# Nanobody mutations at the surface of a ribonuclease P protein

The target was the ribonuclease P protein component from an Acidobacteriota bacterium.

Target sequence: MLSEFCMEILVSAVEANPPGAAAARRYRRSMRLRRHADFVRVYREGRRHFARHMTVYYLPRPQAGSSRVGYTVSRFLGGAVDRNRIKRRLREAVRLAWPRMGGAVDLVVNPKKSLLKAPFEDLVEEVGRVFEIIRQREKQ

Starting nanobody, numbered sequentially along the chain: QVQLVESGGGLVRTGGSLRLSCAASGSGSSIDQAKWYRQAPGLQREWIATIAFSGFVGYASSVEGRFTGSRENEETVYLYLNNLEPEDTAVYYCEVAIESQEENYWGQGTQVTVSS

This is the structural model for those sequences.
């Protein structure tokens, strides 16, 4: 109980919001798109949105639940150090912007090389705008 | 504006191999994603592979382990067909998404014929 409570408290304390609302919009690791088959489904059947530093493929989930996000980083974007840095920056921006996503959509984010040099604040705002655009398209 | 050309089809014996090519041309022809389909006479078109700019590749179960997709450069993708069987006989098509364009483009198809 305490160790589970401590983990929950650490996550909740970061948000400072009422637990119910904050928990509903907070990014959790279970919202990571991980299965190869789910990536295949999104690329095969999904729609795409082009942004300045990324392209995002997206598709409604086959089951109810929270949205999920996965990443694919091209070998053409640079060496392993650069690709890992792109991945880390993108994951953090997604985490911060996650409250703007909502819905039940599977997303695959394909970063562009320009993401490596983008100001982090611009990246977070871009991800947030992309999330809002996708949410609106999927409501209709 | 964007033109797609598939090539690499032909006649091959059971167990043989072929390399299909899908090349985009025209101004600004940077492929974001390519999908391969095939259609045998009298059957519905079947998705068989997806090759994303990111390097992600996915396959239909009917070809997984035998077919390999790859991206050669920004304008060209390949599909390697190995251990071909007569059931693989079909016209193979590529459909591509071009960077910053909403529309997808289709090639004219390339015939693959696998003899017993």

All structures were modeled, and every effect on binding is a prediction, not a measurement.

## 1. Ser54 to Thr

Binder Ser54, in CDR2, hydrogen-bonded to target Tyr43 and Thr72. With Thr there, the nanobody was a better predicted binder and became the working design. Thr54 lost the Tyr43 bond but kept the other, and packed against target Thr72, Ser74 and Asn110. The added methyl group probably filled space that Ser left empty.

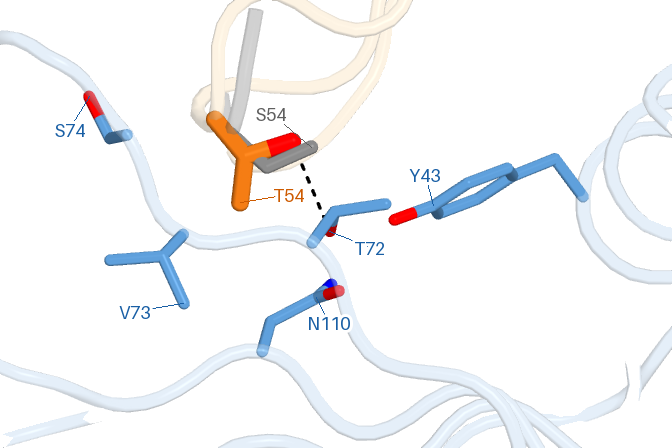
Ser54 to Thr beside target Tyr43, Thr72, Ser74 and Asn110, with the old side chain gray, the new one orange and target residues blue. The close-ups each come from a single predicted structure, whose polar contacts are dashed; the description keeps to bonds found in a majority of the models.

## 2. Thr54 to Ser, Phe56 to Lys, Ser100 to Ala

This round reverted binder Thr54 and replaced CDR2 Phe56, which lay against target His36, Phe39, Val40, Tyr43 and Thr72. CDR3 Ser100 only grazed target Phe50. The predicted effect was strongly negative. Lys56 barely reached His36, and Ser54 packed only against Thr72. Placing a charge on a largely hydrophobic helix face was a likely cost, though not an isolated one.

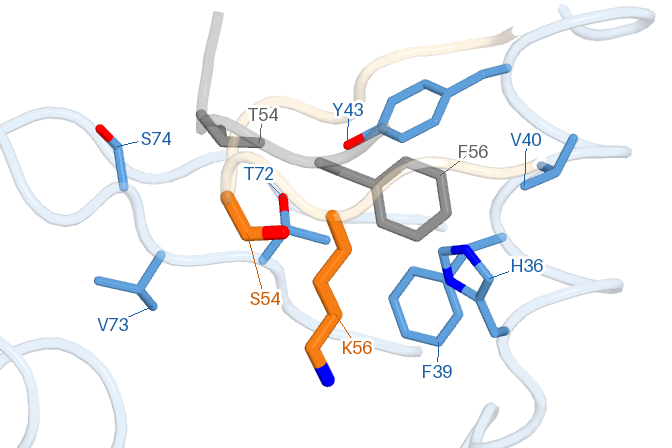
Thr54 to Ser and Phe56 to Lys near target His36, Phe39, Val40, Tyr43 and Thr72.

## 3. Lys35 to Asn, Gly58 to Arg, Asn104 to Asp

Binder Lys35 (CDR1) hydrogen-bonded to the target's Arg44 backbone, and Asn104 (CDR3) to target Arg48. Gly58 (CDR2) lightly touched target His36 and Val40. The variant was a much poorer predicted binder. It had no reliable pose, so contacts could not identify the cause.

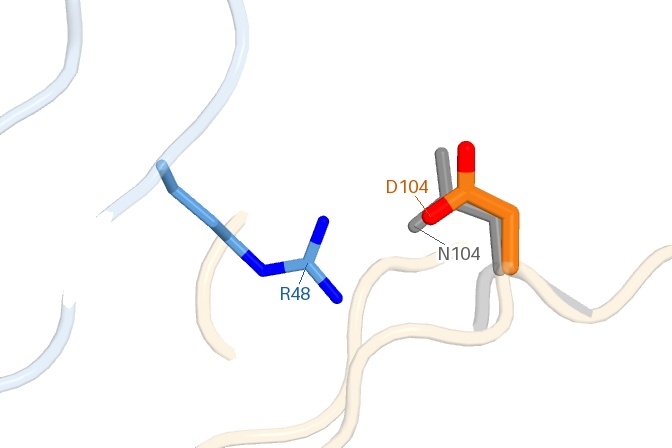
Asn104 to Asp near target Arg48, with the variant overlaid on the earlier pose.

## 4. Asp32 to Tyr, Thr50 to Val, Ala52 to Ser

Binder Asp32 (CDR1) hydrogen-bonded to target Tyr57, while Thr50 and Ala52 (CDR2) rested on target Tyr43. Together, the mutations had a negative predicted effect. Tyr32 packed against target Thr55, Tyr57 and Asn110 and hydrogen-bonded to the last. However, Val50 and Ser52 hardly touched Tyr43, binder Gln33 stopped packing on it, and Thr54 lost its hydrogen bond. These losses may have outweighed the gains.

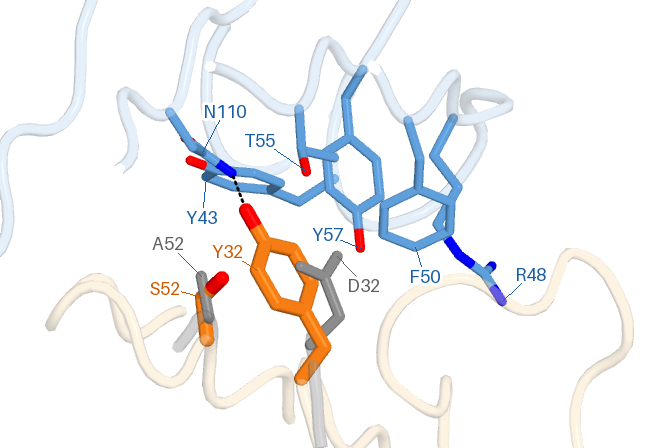
Asp32 to Tyr and Ala52 to Ser near target Tyr43, Thr55, Tyr57 and Asn110.

## 5. Thr54 to Ser, Phe56 to Lys, Ala97 to Leu

Binder Thr54, beside target Thr72, and Phe56, on the helix face, were replaced along with CDR3 Ala97, which brushed target Arg48 and Tyr57. A far poorer predicted binder resulted, with no dependable pose. The two mutations shared with round 2 were plausible causes, leaving the effect of Leu97 unknown.

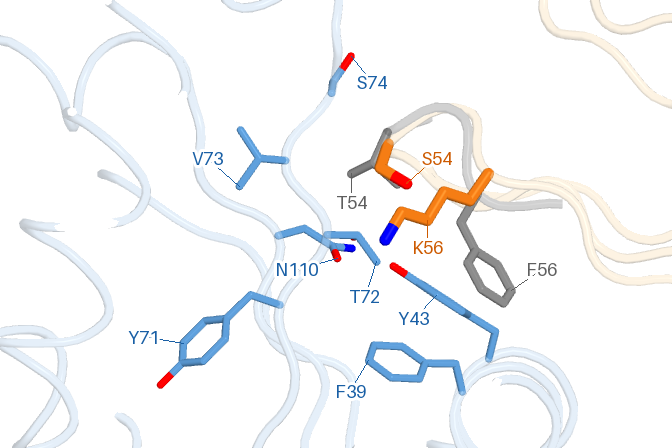
Phe56 to Lys and Thr54 to Ser near target Phe39, Tyr43 and Thr72, with the variant overlaid on the earlier pose.

## 6. Gln33 to Leu, Ala52 to Val, Thr54 to Asn

Binder Gln33 (CDR1) packed against target Tyr43 and Tyr57 and hydrogen-bonded to the Tyr43 backbone. Ala52 also touched Tyr43, and Thr54 bonded to target Thr72. The predicted effect was positive, and all three mutations entered the working design. Leu33 and Val52 retained the tyrosine packing, while Asn54 kept the Thr72 bond and added one from its backbone to target Ser74. Greasier contacts with the rings may have offset the lost Gln33 bond, but no mutation could be credited alone.

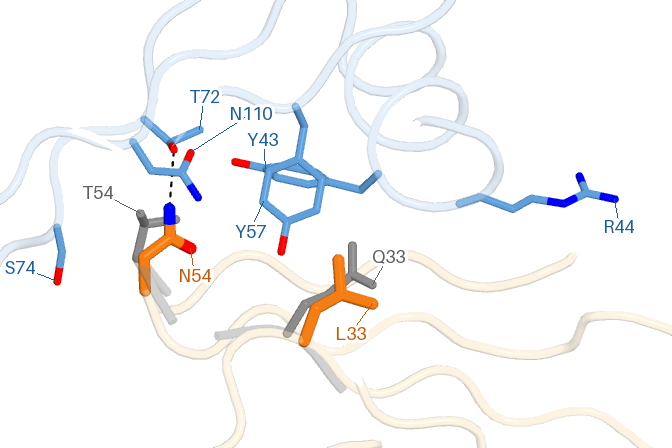
Thr54 to Asn and Gln33 to Leu near target Tyr43, Tyr57, Thr72 and Ser74.

## 7. Asn54 to Ser

Binder Asn54 hydrogen-bonded to target Thr72 and Ser74. Shortening it gave a poorer predicted binder. Ser54 touched both residues but bonded to neither. As in round 1, Ser seemed too small for this site.

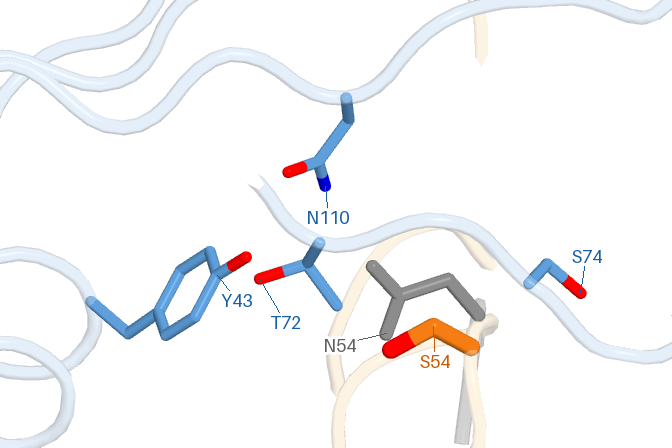
Asn54 to Ser beside target Thr72, Ser74 and Asn110.

## 8. Leu33 to Ile, Lys35 to Asn

Binder Leu33 lay against target Tyr43 and Tyr57, and Lys35 packed along target Arg44 and bonded to its backbone. The pair's predicted effect was negative. Ile33 preserved both tyrosine contacts, but Asn35 scarcely reached Arg44, suggesting that the length of Lys mattered. Binder Asn54 also lost its bond to target Ser74.

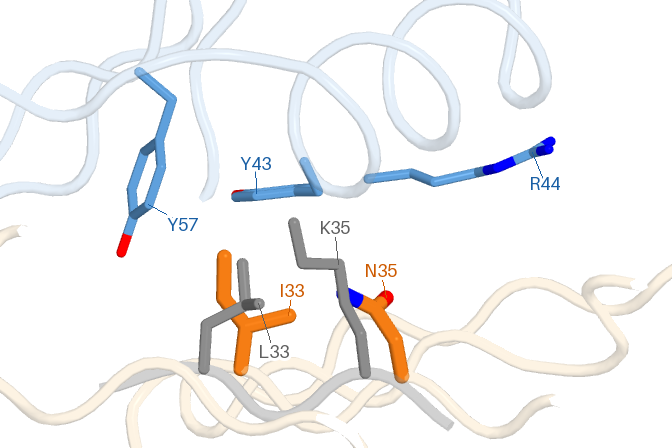
Leu33 to Ile and Lys35 to Asn near target Tyr43, Arg44 and Tyr57.

## 9. Val52 to Phe, Glu103 to Asn

Binder Val52 sat against target Tyr43, while CDR3 Glu103 made marginal contact with target Arg48. This variant was a much poorer predicted binder and lacked a credible pose. Phe may have been too bulky beside Tyr43, although Asn103 could have contributed.

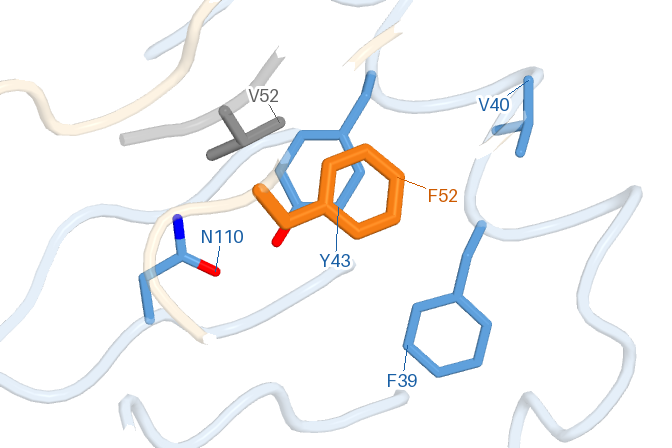
Val52 to Phe near target Phe39, Val40 and Tyr43.

## 10. Phe56 to Leu, Ser100 to Ala, Asn104 to Thr

Binder Phe56 covered target His36, Phe39, Val40 and Tyr43, Ser100 grazed target Phe50, and Asn104 bonded to target Arg48. The predicted effect was sharply negative. Leu56 no longer packed against Val40, Thr104 made no stable contact, and binder Ala97 lost its packing on Arg48. Weakening two separate patches probably explained the decline.

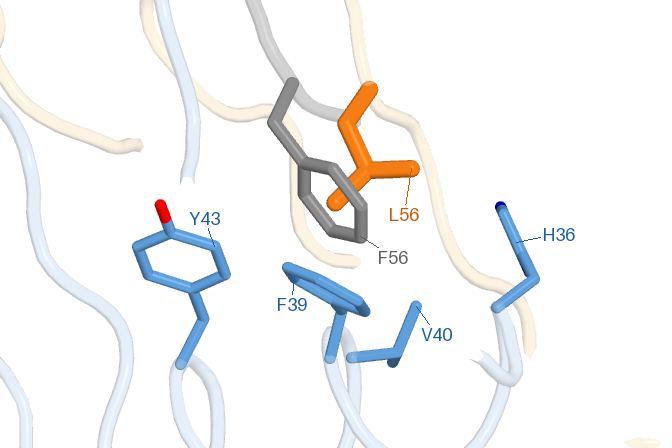
Phe56 to Leu against target His36, Phe39, Val40 and Tyr43.

## 11. Glu99 to Leu

Binder Glu99, in CDR3, only lightly touched target Phe50 and Lys112. Its replacement alone made a far poorer predicted binder. Leu99 had no consistent target contact. So small a change in contacts hardly explained the result, but Lys112 may have favored a polar partner.

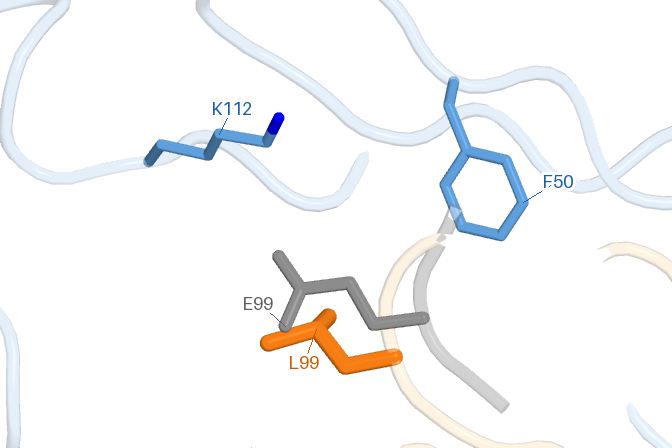
Glu99 to Leu near target Phe50 and Lys112.

## 12. Thr50 to Val, Ile98 to Glu, Glu99 to Tyr

All three binder residues made faint contacts with the target: Thr50 with Tyr43 and Arg44, Ile98 (CDR3) with Arg48 and Phe50, and Glu99 with Phe50 and Lys112. The predicted effect was roughly neutral, and the working design was retained. The Glu98 backbone bonded to Arg48, while Tyr99 packed against Phe50 and Lys112 and hydrogen-bonded to the lysine. Unlike Leu, Tyr offered a polar tip, which may explain why it was tolerated in this combination.

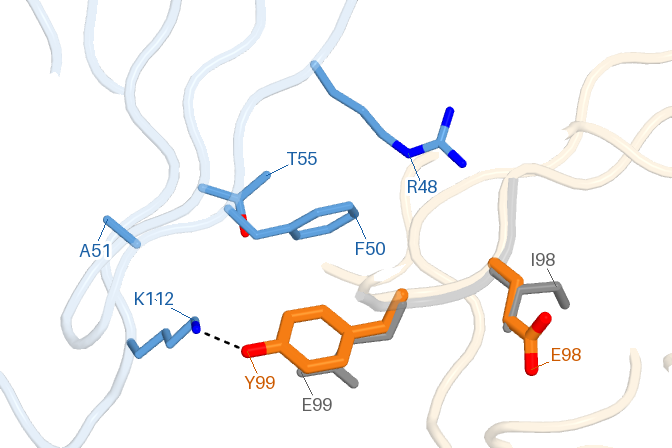
Glu99 to Tyr and Ile98 to Glu near target Arg48, Phe50 and Lys112.

## 13. Asp32 to Ile, Asn54 to Val

Binder Asp32 hydrogen-bonded to target Tyr57, and Asn54 to target Thr72 and Ser74. The double mutant was a better predicted binder and became the working design. Those bonds disappeared, but Ile32 packed against target Phe50, and Val54 against Thr72, Ser74 and Asn110. Binder Glu99 now also rested on Phe50 and formed a salt bridge with target Lys112. Nonpolar packing and this charge pair apparently more than compensated.

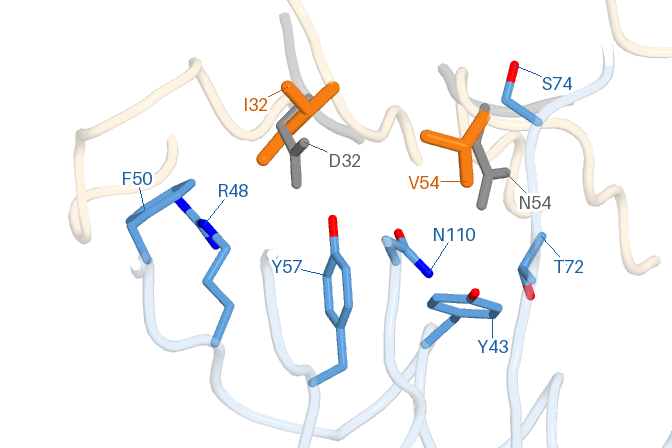
Asn54 to Val and Asp32 to Ile near target Phe50, Tyr57, Thr72, Ser74 and Asn110.

## 14. Val52 to Ile

Binder Val52, resting on target Tyr43, was lengthened by one carbon. The predicted effect was strongly negative, and no reliable pose emerged. Together with round 9, this suggested little room for anything larger than Val.

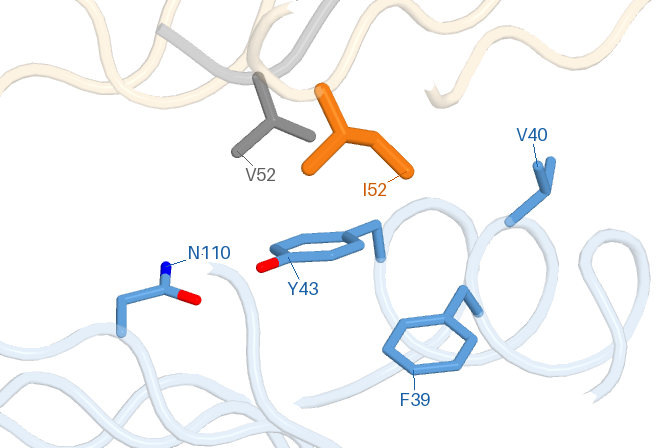
Val52 to Ile near target Phe39, Val40 and Tyr43.

## 15. Gly55 to Asn, Phe56 to Leu, Ala97 to Asp

Binder Gly55 (CDR2) brushed target Thr72, Phe56 covered the helix face, and Ala97 packed against target Arg48. The result was a poorer predicted binder. Asp97 formed a salt bridge with Arg48 and bonded to target Tyr57, but the pose shifted. Binder Leu56 and framework Trp47 both lost their packing on target Val40, and Val54 came away from target Thr72 and Asn110. The new contacts probably could not repay these losses.

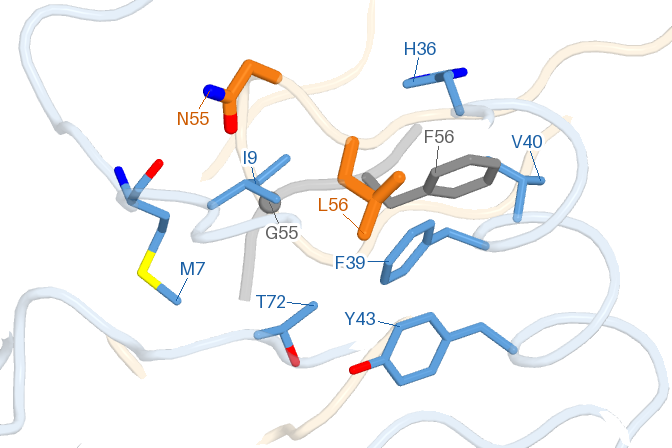
Phe56 to Leu and Gly55 to Asn near target His36, Phe39, Val40, Tyr43 and Thr72, with the old binder overlaid on the new pose.

## Final design and target preferences

The round 13 design was best overall, a far better predicted binder than the start, with a confidently modeled interface. It carried Asp32 to Ile, Gln33 to Leu, Ala52 to Val and Ser54 to Val.

Final sequence: QVQLVESGGGLVRTGGSLRLSCAASGSGSSIILAKWYRQAPGLQREWIATIVFVGFVGYASSVEGRFTGSRENEETVYLYLNNLEPEDTAVYYCEVAIESQEENYWGQGTQVTVSS

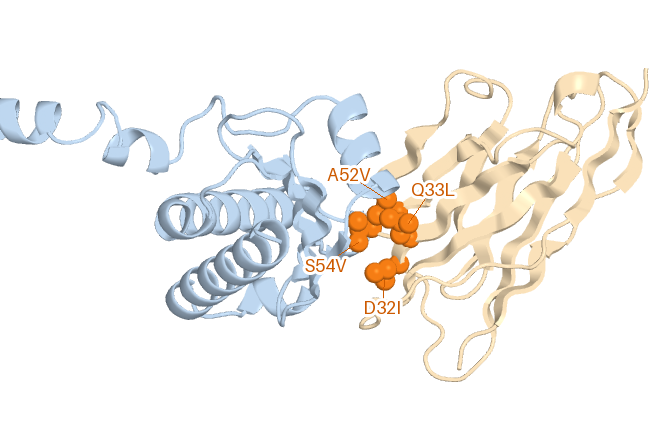
The final complex, with the target pale blue, the binder pale orange and side chains differing from the start as orange spheres.

The predictions favored nonpolar coverage of the target's helix face and aromatic rings. Binder Phe56 and Trp47 covered the helix around target Val40, Leu33 and Val52 met target Tyr43, and Ile32 met target Phe50. At binder position 54, Thr, Asn and Val each featured in improvements, suggesting that filling the space beside target Thr72 and Ser74 mattered more than hydrogen bonding.

Polar partners suited the target's basic residues. Binder Lys35 reached the Arg44 backbone, Asn104 and the CDR3 backbone bonded to Arg48, and Glu99 and Glu102 paired with Lys112 and Arg137, respectively.

Single mutations argued against Ile52, Ser54 and Leu99 in the binder. Phe52, Asn35, Lys or Leu at 56, and replacements of Asn104 also appeared only in poorer predicted binders, though always alongside other mutations.